# Side-chain substitutions in a minibinder against YahA

The site on YahA, a protein from Enterobacteriaceae, poses a problem of mixed chemistry. It is built largely from β-strands, on which nonpolar side chains lie close to both acidic and basic ones. A binder has to cover the nonpolar surface while leaving the neighbouring charges either paired or exposed to water.

The target sequence, which may be one domain of the protein, is: MENHAKFVATEILNQLGGNRFIAMTGAKNFACFDENGESGLCFRLPSNFAMKGINLVKIKLTFSDTYLVTFSRVRGATVKEISKFDNIYCDQLECLFNEQTGLATRL

The starting design, a 70-residue minibinder, is: LSARQKRKMKELIKELRQNTEVLAVEFDPEYEVHEIWVNYKDVNLAKRIMKKRGAKFKAVSGLIIAYFED

Backbone model:
Amino acid sequence: MENHAKFVATEILNQLGGNRFIAMTGAKNFACFDENGESGLCFRLPSNFAMKGINLVKIKLTFSDTYLVTFSRVRGATVKEISKFDNIYCDQLECLFNEQTGLATRL
Amino acid sequence: LSARQKRKMKELIKELRQNTEVLAVEFDPEYEVHEIWVNYKDVNLAKRIMKKRGAKFKAVSGLIIAYFED
Repeated sequence: MENHAKFVATEILNQLGGNRFIAMTGAKNFACFDENGESGLCFRLPSNFAMKGINLVKIKLTFSDTYLVTFSRVRGATVKEISKFDNIYCDQLECLFNEQTGLATRL
Repeated sequence: LSARQKRKMKELIKELRQNTEVLAVEFDPEYEVHEIWVNYKDVNLAKRIMKKRGAKFKAVSGLIIAYFED
């Protein structure tokens, strides 16, 4: 059986645009996770590329079958939550990412 | 980084690689910290190893940001 956390994380990346998303945003260090049965995807953005210094993104599929999306700024050992959105549906992920980071995900 | 800090970090990373699944290690030269990605299942063990060795750290899921004080 494939790992459920890996499956969920892969679906989230595909919903963001897959390889196009990576090429457009420079996203890196993709990792799956599971927190008490809720799985998700976490990844970095290049330093100072996104608005408000956002460089860490965490997307968790909750038990309500919606996403909890957290945008954070990492500077050294300091992690600051810039914004967090719950009840996000898969077709809203790309738009939310664009609005919060200012990064284009499509040409 | 001082020679002492470099030696301690090398030993920490070695122990982490021996006991956890380390996915990536990156150094941030501006803030002089290491960003260590481990499998999410190993985060608690990684924290215990870091604490044992006297590292300072901050964790978000599988990302652990670590350093040694002078």

All structures here, and all judgements of whether binding rises, falls or holds, are computed rather than measured. Each variant is made from the running best and compared with it, beginning with the starting design.

## E35R + Y40R

If E35R + Y40R is tested, it is predicted to come out far behind the running best. In the starting design, binder Glu35 on strand 2 forms a salt bridge with target Arg44, and binder Tyr40 on helix 2 rests against target Ala5, Cys32, Phe33 and Asp34. With both arginines present, the binder cannot be placed reliably on the target. Charge repulsion from Arg44 and loss of the aromatic ring are both plausible causes, which this variant cannot separate. Neither substitution is kept.

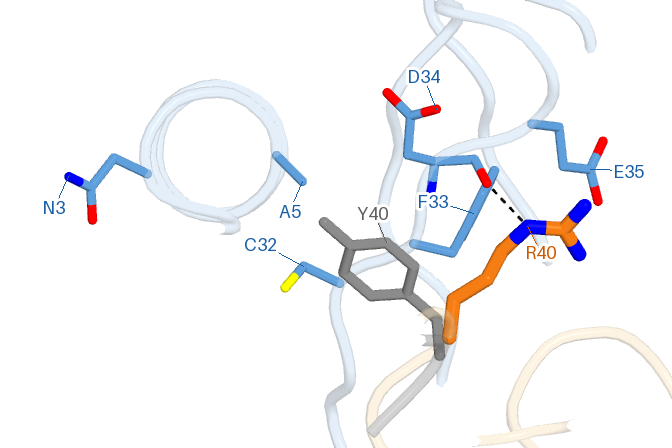
Y40R is shown near target Ala5, Cys32, Phe33 and Asp34, with the old side chain in gray, the new one in orange and target residues in blue. In every panel, a dashed line is a polar contact in that particular model; the text goes by what most predictions agree on, which may be fewer bonds.

## R48E + S61T

Summary for R48E + S61T: a predicted improvement. Binder position 48, on helix 2, has no consistent contact with the target as either arginine or glutamate. In a binder loop, Ser61 hydrogen-bonds to target Glu35 and Lys58. Thr61 retains the bond to Lys58, loses the other and lies against target Phe33. Threonine adds a methyl group while keeping the hydroxyl, which may suit a spot that is partly aromatic and partly charged, although R48E could also contribute. Both substitutions enter the running best.

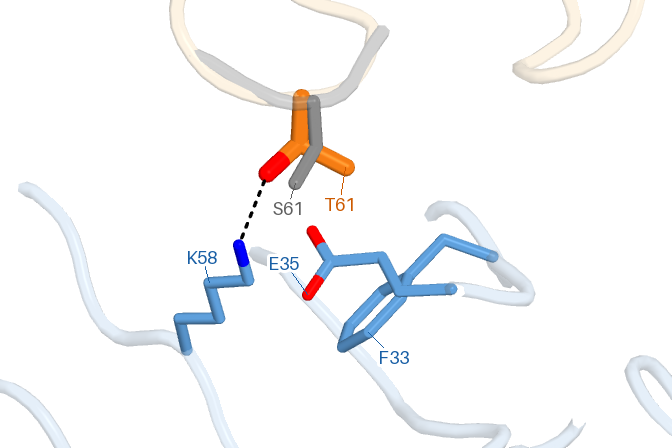
S61T is shown with target Phe33, Glu35 and Lys58.

## Y31N

It would seem that Y31N leaves predicted affinity for the target much lower. Binder Tyr31, in a loop, lies across target Arg75 and Gly76, whereas Asn31 reaches only Gly76. A broad ring can cover both an arginine side chain and the exposed backbone at a glycine, and the small amide probably offers too little surface to do so. Tyr31 stays.

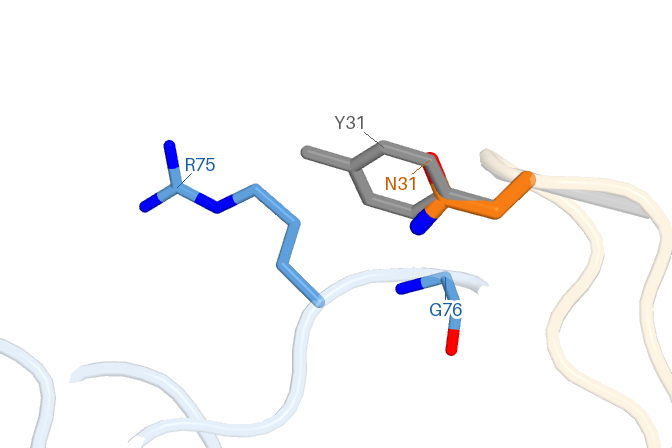
Y31N is shown with target Arg75 and Gly76.

## V33L + K41H

If V33L + K41H is tested, it is expected to fall well behind the running best. On binder strand 2, Leu33 keeps the contact that valine makes with target Gly76 and extends to Ala77. On helix 2, binder Lys41 lies against target Glu2 and forms a salt bridge with it, while His41 has no stable partner. The hydrogen bond from binder Asn39 to Glu2 also disappears. Histidine is shorter than lysine and mostly uncharged, so the release of Glu2 is a likely cause, though harm from the leucine cannot be excluded. Both are discarded.

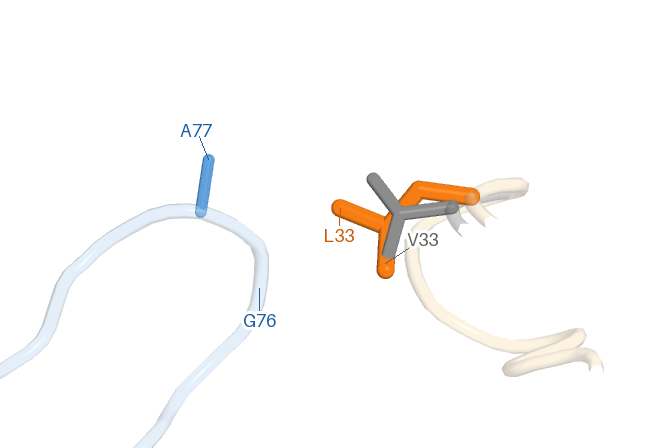
V33L is shown with target Gly76 and Ala77.

## V60E

Summary for V60E: a roughly neutral change in predicted binding. On binder strand 3, Glu60 touches target Leu56 and Val79 just as valine does. Nearby, contact with target Cys42 passes from binder Trp37 to binder Thr61. The methylene groups of glutamate may stand in for valine while its carboxylate remains solvated. The running best retains Val60.

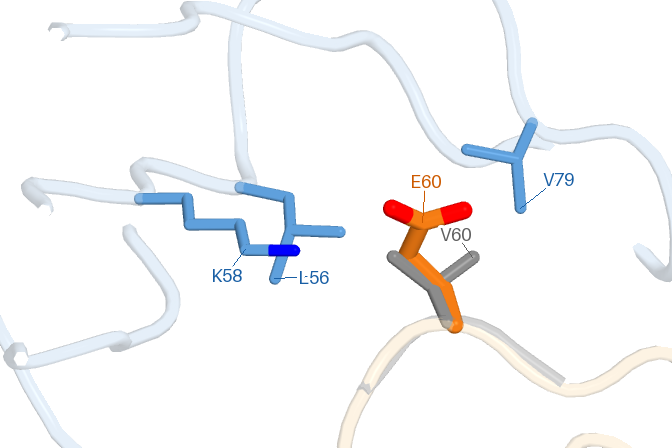
V60E is shown with target Leu56, Lys58 and Val79.

## E26D + A66V

It would seem that E26D + A66V leaves modelled affinity lower. Binder Glu26, on strand 1, only grazes target Lys28 and Asn29 in the running best, and the shorter Asp26 grazes Asn29 alone. Binder position 66, on strand 4, makes no lasting contact with the target before or after. These faint differences do not explain the result well, and the larger valine might instead disturb the binder's own packing. The pair is not carried forward.

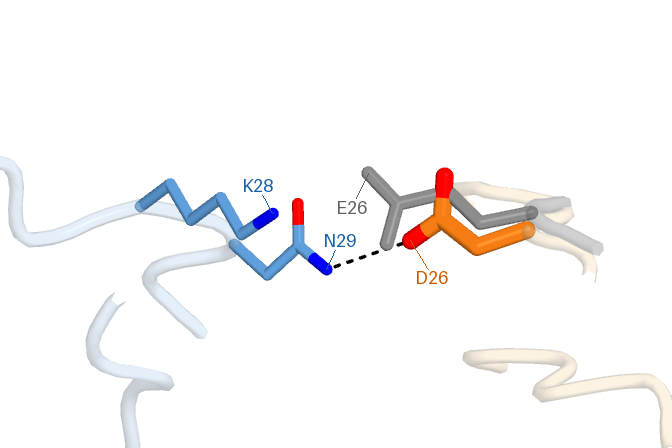
E26D is shown with target Lys28 and Asn29.

## Y40K + K58L

If Y40K + K58L is tested, it is predicted to trail the running best by a wide margin. The variant removes the binder ring that covers target Ala5 and Cys32 to Asp34, along with binder Lys58 on strand 3, which leans on target Val79. No dependable binding arrangement emerges, so the new contacts are unknown. Loss of Tyr40 is again a suspect, but it is not isolated here, and the running best is unchanged.

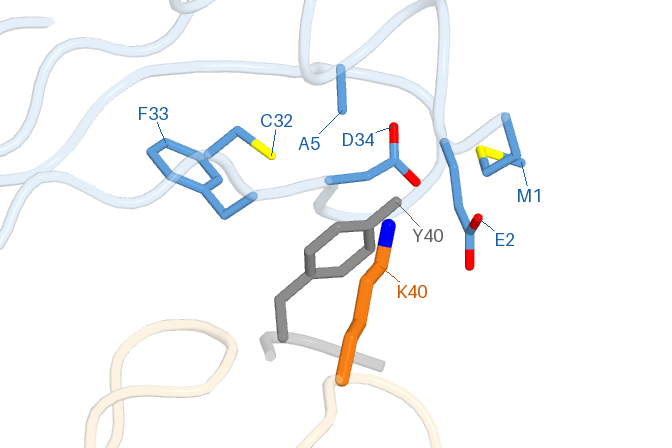
Y40K is shown with target residues including Ala5, Cys32, Phe33 and Asp34.

## V60L

Summary for V60L: a predicted setback. Binder Leu60 still meets target Leu56 and Val79, but binder Leu63 loses its own contact with Leu56, and binder Asn39 loses its hydrogen bond to target Glu2. The shape of leucine may shift neighbouring contacts without reaching any new partner. Since glutamate is tolerated here, hydrophobicity alone appears to be a poor guide to this position. Leu60 is not kept.

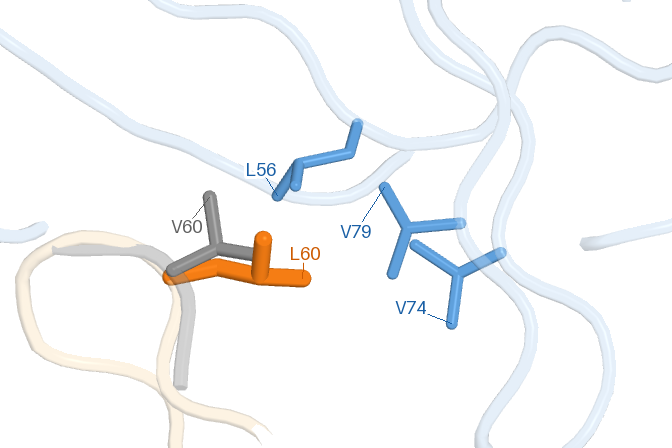
V60L is shown with target Leu56, Val74 and Val79.

## E35S + W37K

It would seem that E35S + W37K leaves computed affinity far lower. Binder Trp37, on strand 2, spans target Asn29, Ala31, Cys42, Arg44 and Leu56, and binder Glu35 pairs with that same arginine. After the substitutions, the modelled complex is too uncertain to interpret. The variant removes a salt bridge and a large ring and brings a positive charge toward Arg44, any of which could be responsible. Both original residues stay.

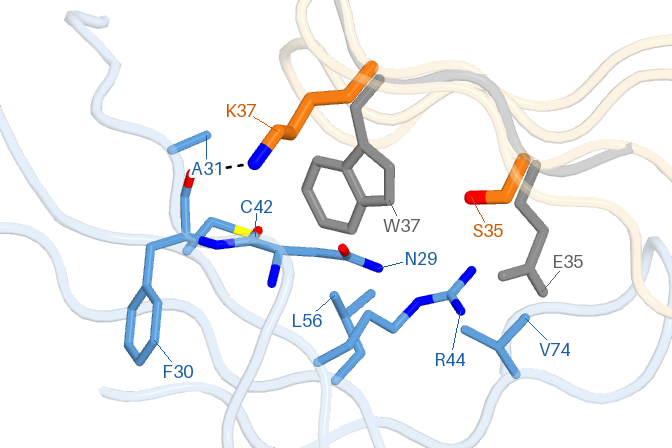
W37K and E35S are shown with target residues including Asn29, Ala31, Cys42, Arg44 and Leu56.

## Y40R

If Y40R is tested alone, it is expected to come out far behind the running best. The contacts of binder Tyr40 with target Ala5, Cys32, Phe33 and Asp34 give way to a complex with no reliable geometry. This substitution is therefore sufficient for a large predicted loss. Although target Asp34 might seem to invite a cation, the patch apparently prefers a flat, rigid ring to a flexible charged chain. Tyr40 is retained.

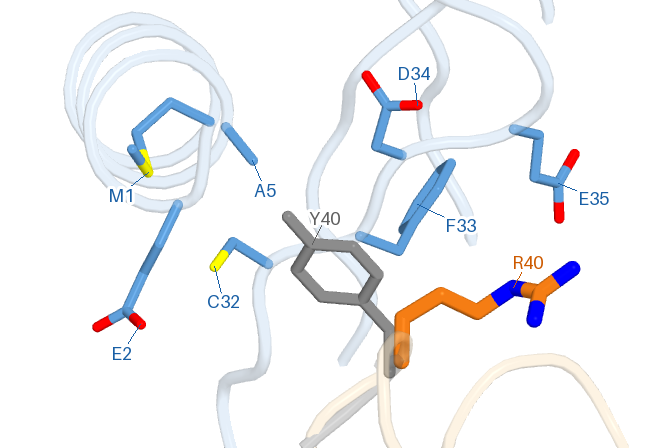
Y40R is shown with target residues including Glu2, Ala5, Cys32, Phe33 and Asp34.

## Y40L + L63E

Summary for Y40L + L63E: a large predicted setback. Besides replacing binder Tyr40, the variant puts a charge on strand 4, where binder Leu63 makes a nonpolar contact with target Leu56. The binder again finds no convincing placement. Leucine may be unable to replace the ring, and a carboxylate may be costly to bury against Leu56, but their shares of the loss are unknown. Neither is adopted.

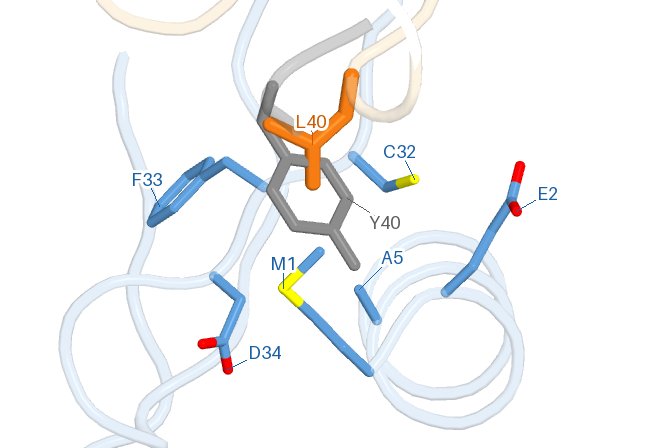
Y40L is shown with target residues including Ala5, Cys32, Phe33 and Asp34.

## W37N + V60L

It would seem that W37N + V60L leaves predicted affinity much lower. Where binder Trp37 covers a patch running from target Asn29 to Leu56, Asn37 merely brushes Asn29. Binder Leu60 touches only target Val79, binder Leu63 parts from Leu56, and the bond between binder Asn39 and target Glu2 is lost. V60L alone is less damaging, so removal of the indole ring probably accounts for the further decline. The running best stands.

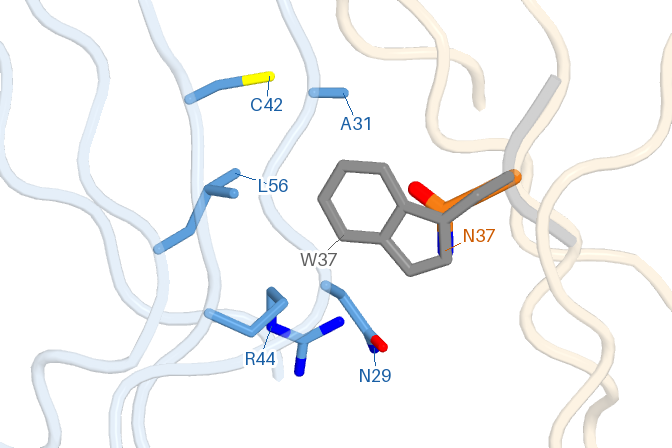
W37N is shown with target Asn29, Ala31, Cys42, Arg44 and Leu56.

## V60Y

If V60Y is tested, it is predicted to come out ahead of the running best. Binder Tyr60 keeps valine's contacts with target Leu56 and Val79 and also reaches target Cys42 and Lys58. Binder Trp37 gains contact with target Phe43, and binder Thr61 settles against target Lys58, although the binder's own Lys58 leaves Val79. Unlike glutamate or leucine, the aromatic ring appears to have the reach and shape to cover additional surface. Tyr60 joins the running best.

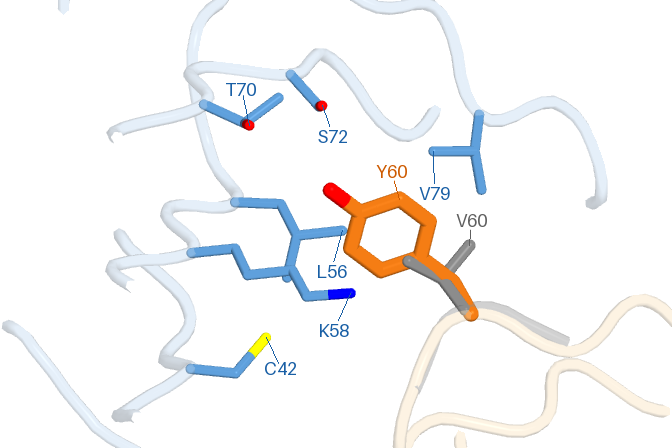
V60Y is shown with target residues including Cys42, Leu56, Lys58 and Val79.

## K41H + T61L

Summary for K41H + T61L: a major setback in modelled binding. Binder Lys41 only skims target Glu2 at this stage, and His41 has no persistent contact. Binder Leu61 touches target Phe33, Glu35, Cys42 and Lys58, but lacks threonine's hydrogen bond to that lysine. Binder Trp37 also loses target Phe43, and binder Tyr60 loses target Lys58. Wider nonpolar contact may be a poor exchange for the hydroxyl, although K41H has appeared in another large loss and could share the blame. Both are dropped.

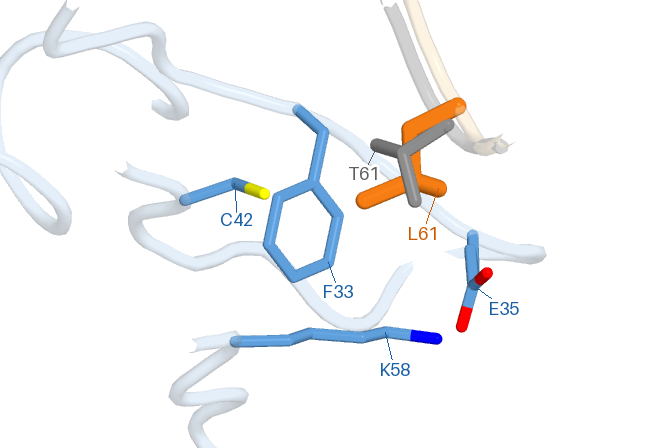
T61L is shown with target Phe33, Glu35, Cys42 and Lys58.

## W37A

It would seem that W37A leaves expected affinity far lower. Binder Trp37 now contacts target Asn29, Ala31, Cys42, Phe43, Arg44 and Leu56, and with alanine there is no trustworthy model of the bound state. Because this substitution adds neither charge nor bulk, the loss points to the indole itself as a central support of the interface. Trp37 stays.

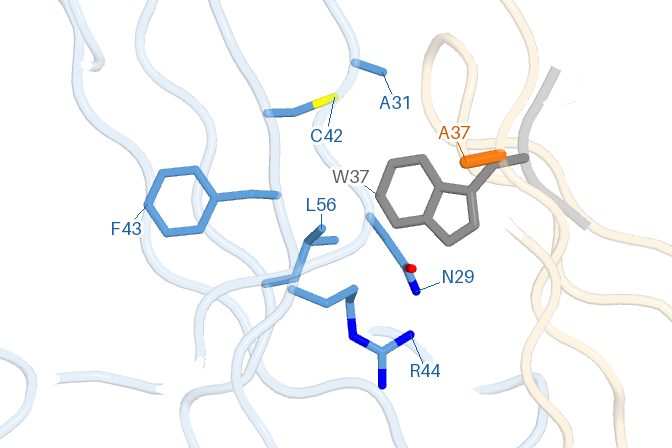
W37A is shown with target Asn29, Ala31, Cys42, Phe43, Arg44 and Leu56.

## E26D + G62N

If E26D + G62N is tested, it is expected to finish ahead of the running best. Binder Glu26 forms a salt bridge with target Lys28 in this background, and Asp26 preserves it while adding a hydrogen bond to target Asn29. Binder Gly62, in a loop, has no regular partner, whereas Asn62 rests on target Ala31 and hydrogen-bonds to the backbone of Cys32. Binder Tyr60 gives up its contact with target Cys42.

The new backbone bond is an attractive explanation, given that E26D fares worse when paired with A66V. However, Asp26 makes different contacts here, and neither substitution is tested alone. Both are carried forward.

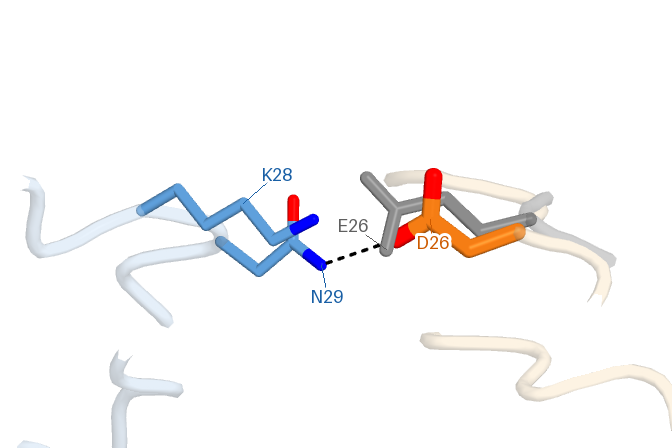
E26D is shown beside target Lys28 and Asn29.

## N62Q

Summary for N62Q: a predicted setback. Binder Gln62 retains asparagine's contacts and adds a hydrogen bond to the backbone of target Ala31, and binder Tyr60 gains one to target Ser72. Against this, binder Asp26 loses its salt bridge with target Lys28, binder Asn39 its bond to target Glu2, and binder Thr61 its contact with target Cys42. The extra methylene may shift the binder enough that local gains are outweighed elsewhere. Asn62 is retained.

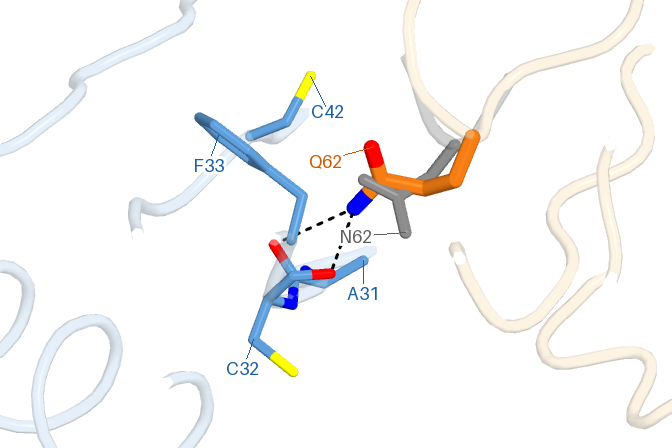
N62Q is shown with target Ala31, Cys32, Phe33 and Cys42.

## The final design: E26D + R48E + V60Y + S61T + G62N

The best design overall has a confidently modelled interface and is predicted to bind far better than the starting design.

Its sequence is: LSARQKRKMKELIKELRQNTEVLAVDFDPEYEVHEIWVNYKDVNLAKEIMKKRGAKFKAYTNLIIAYFED

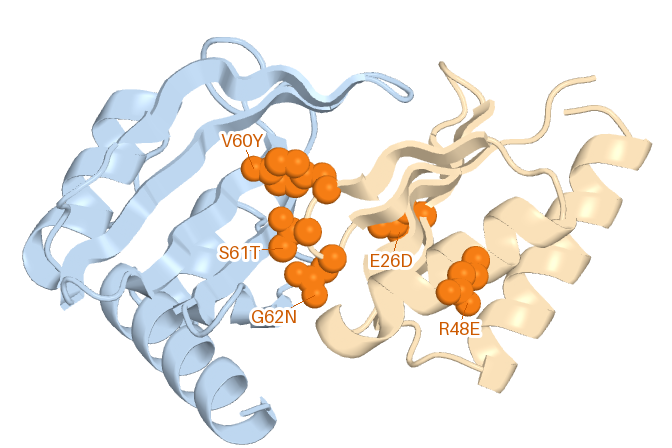
The whole final complex is shown with the target in pale blue, the binder in pale orange and the side chains that differ from the start as orange spheres.

## What YahA wants from a binder

The predictions favor broad aromatic side chains across this site. Binder Trp37 covers the surface around target Ala31, Cys42 and Arg44, binder Tyr40 covers target Ala5 and Cys32 to Asp34, and binder Tyr31 covers target Arg75 and Gly76. A single nonaromatic substitution at each causes a large predicted loss. At binder position 60, facing target Leu56 and Val79, tyrosine is preferred to valine, glutamate and leucine.

Around these rings, the favored designs carry matched polar groups, although the evidence comes mostly from paired substitutions. Binder Glu35, Asp26 and Lys41 pair with target Arg44, Lys28 and Glu2, respectively. Binder Thr61 offers a hydroxyl to target Lys58, and binder Asn62 offers a short amide to the backbone of target Cys32.

The predictions argue against trading the rings at binder positions 31, 37 and 40 for small or charged side chains, and against lengthening the amide at 62. More tentatively, they disfavor removing the acid at 35, or placing histidine at 41, leucine at 61 or glutamate at 63. An added contact is best judged together with whatever the rest of the interface gives up.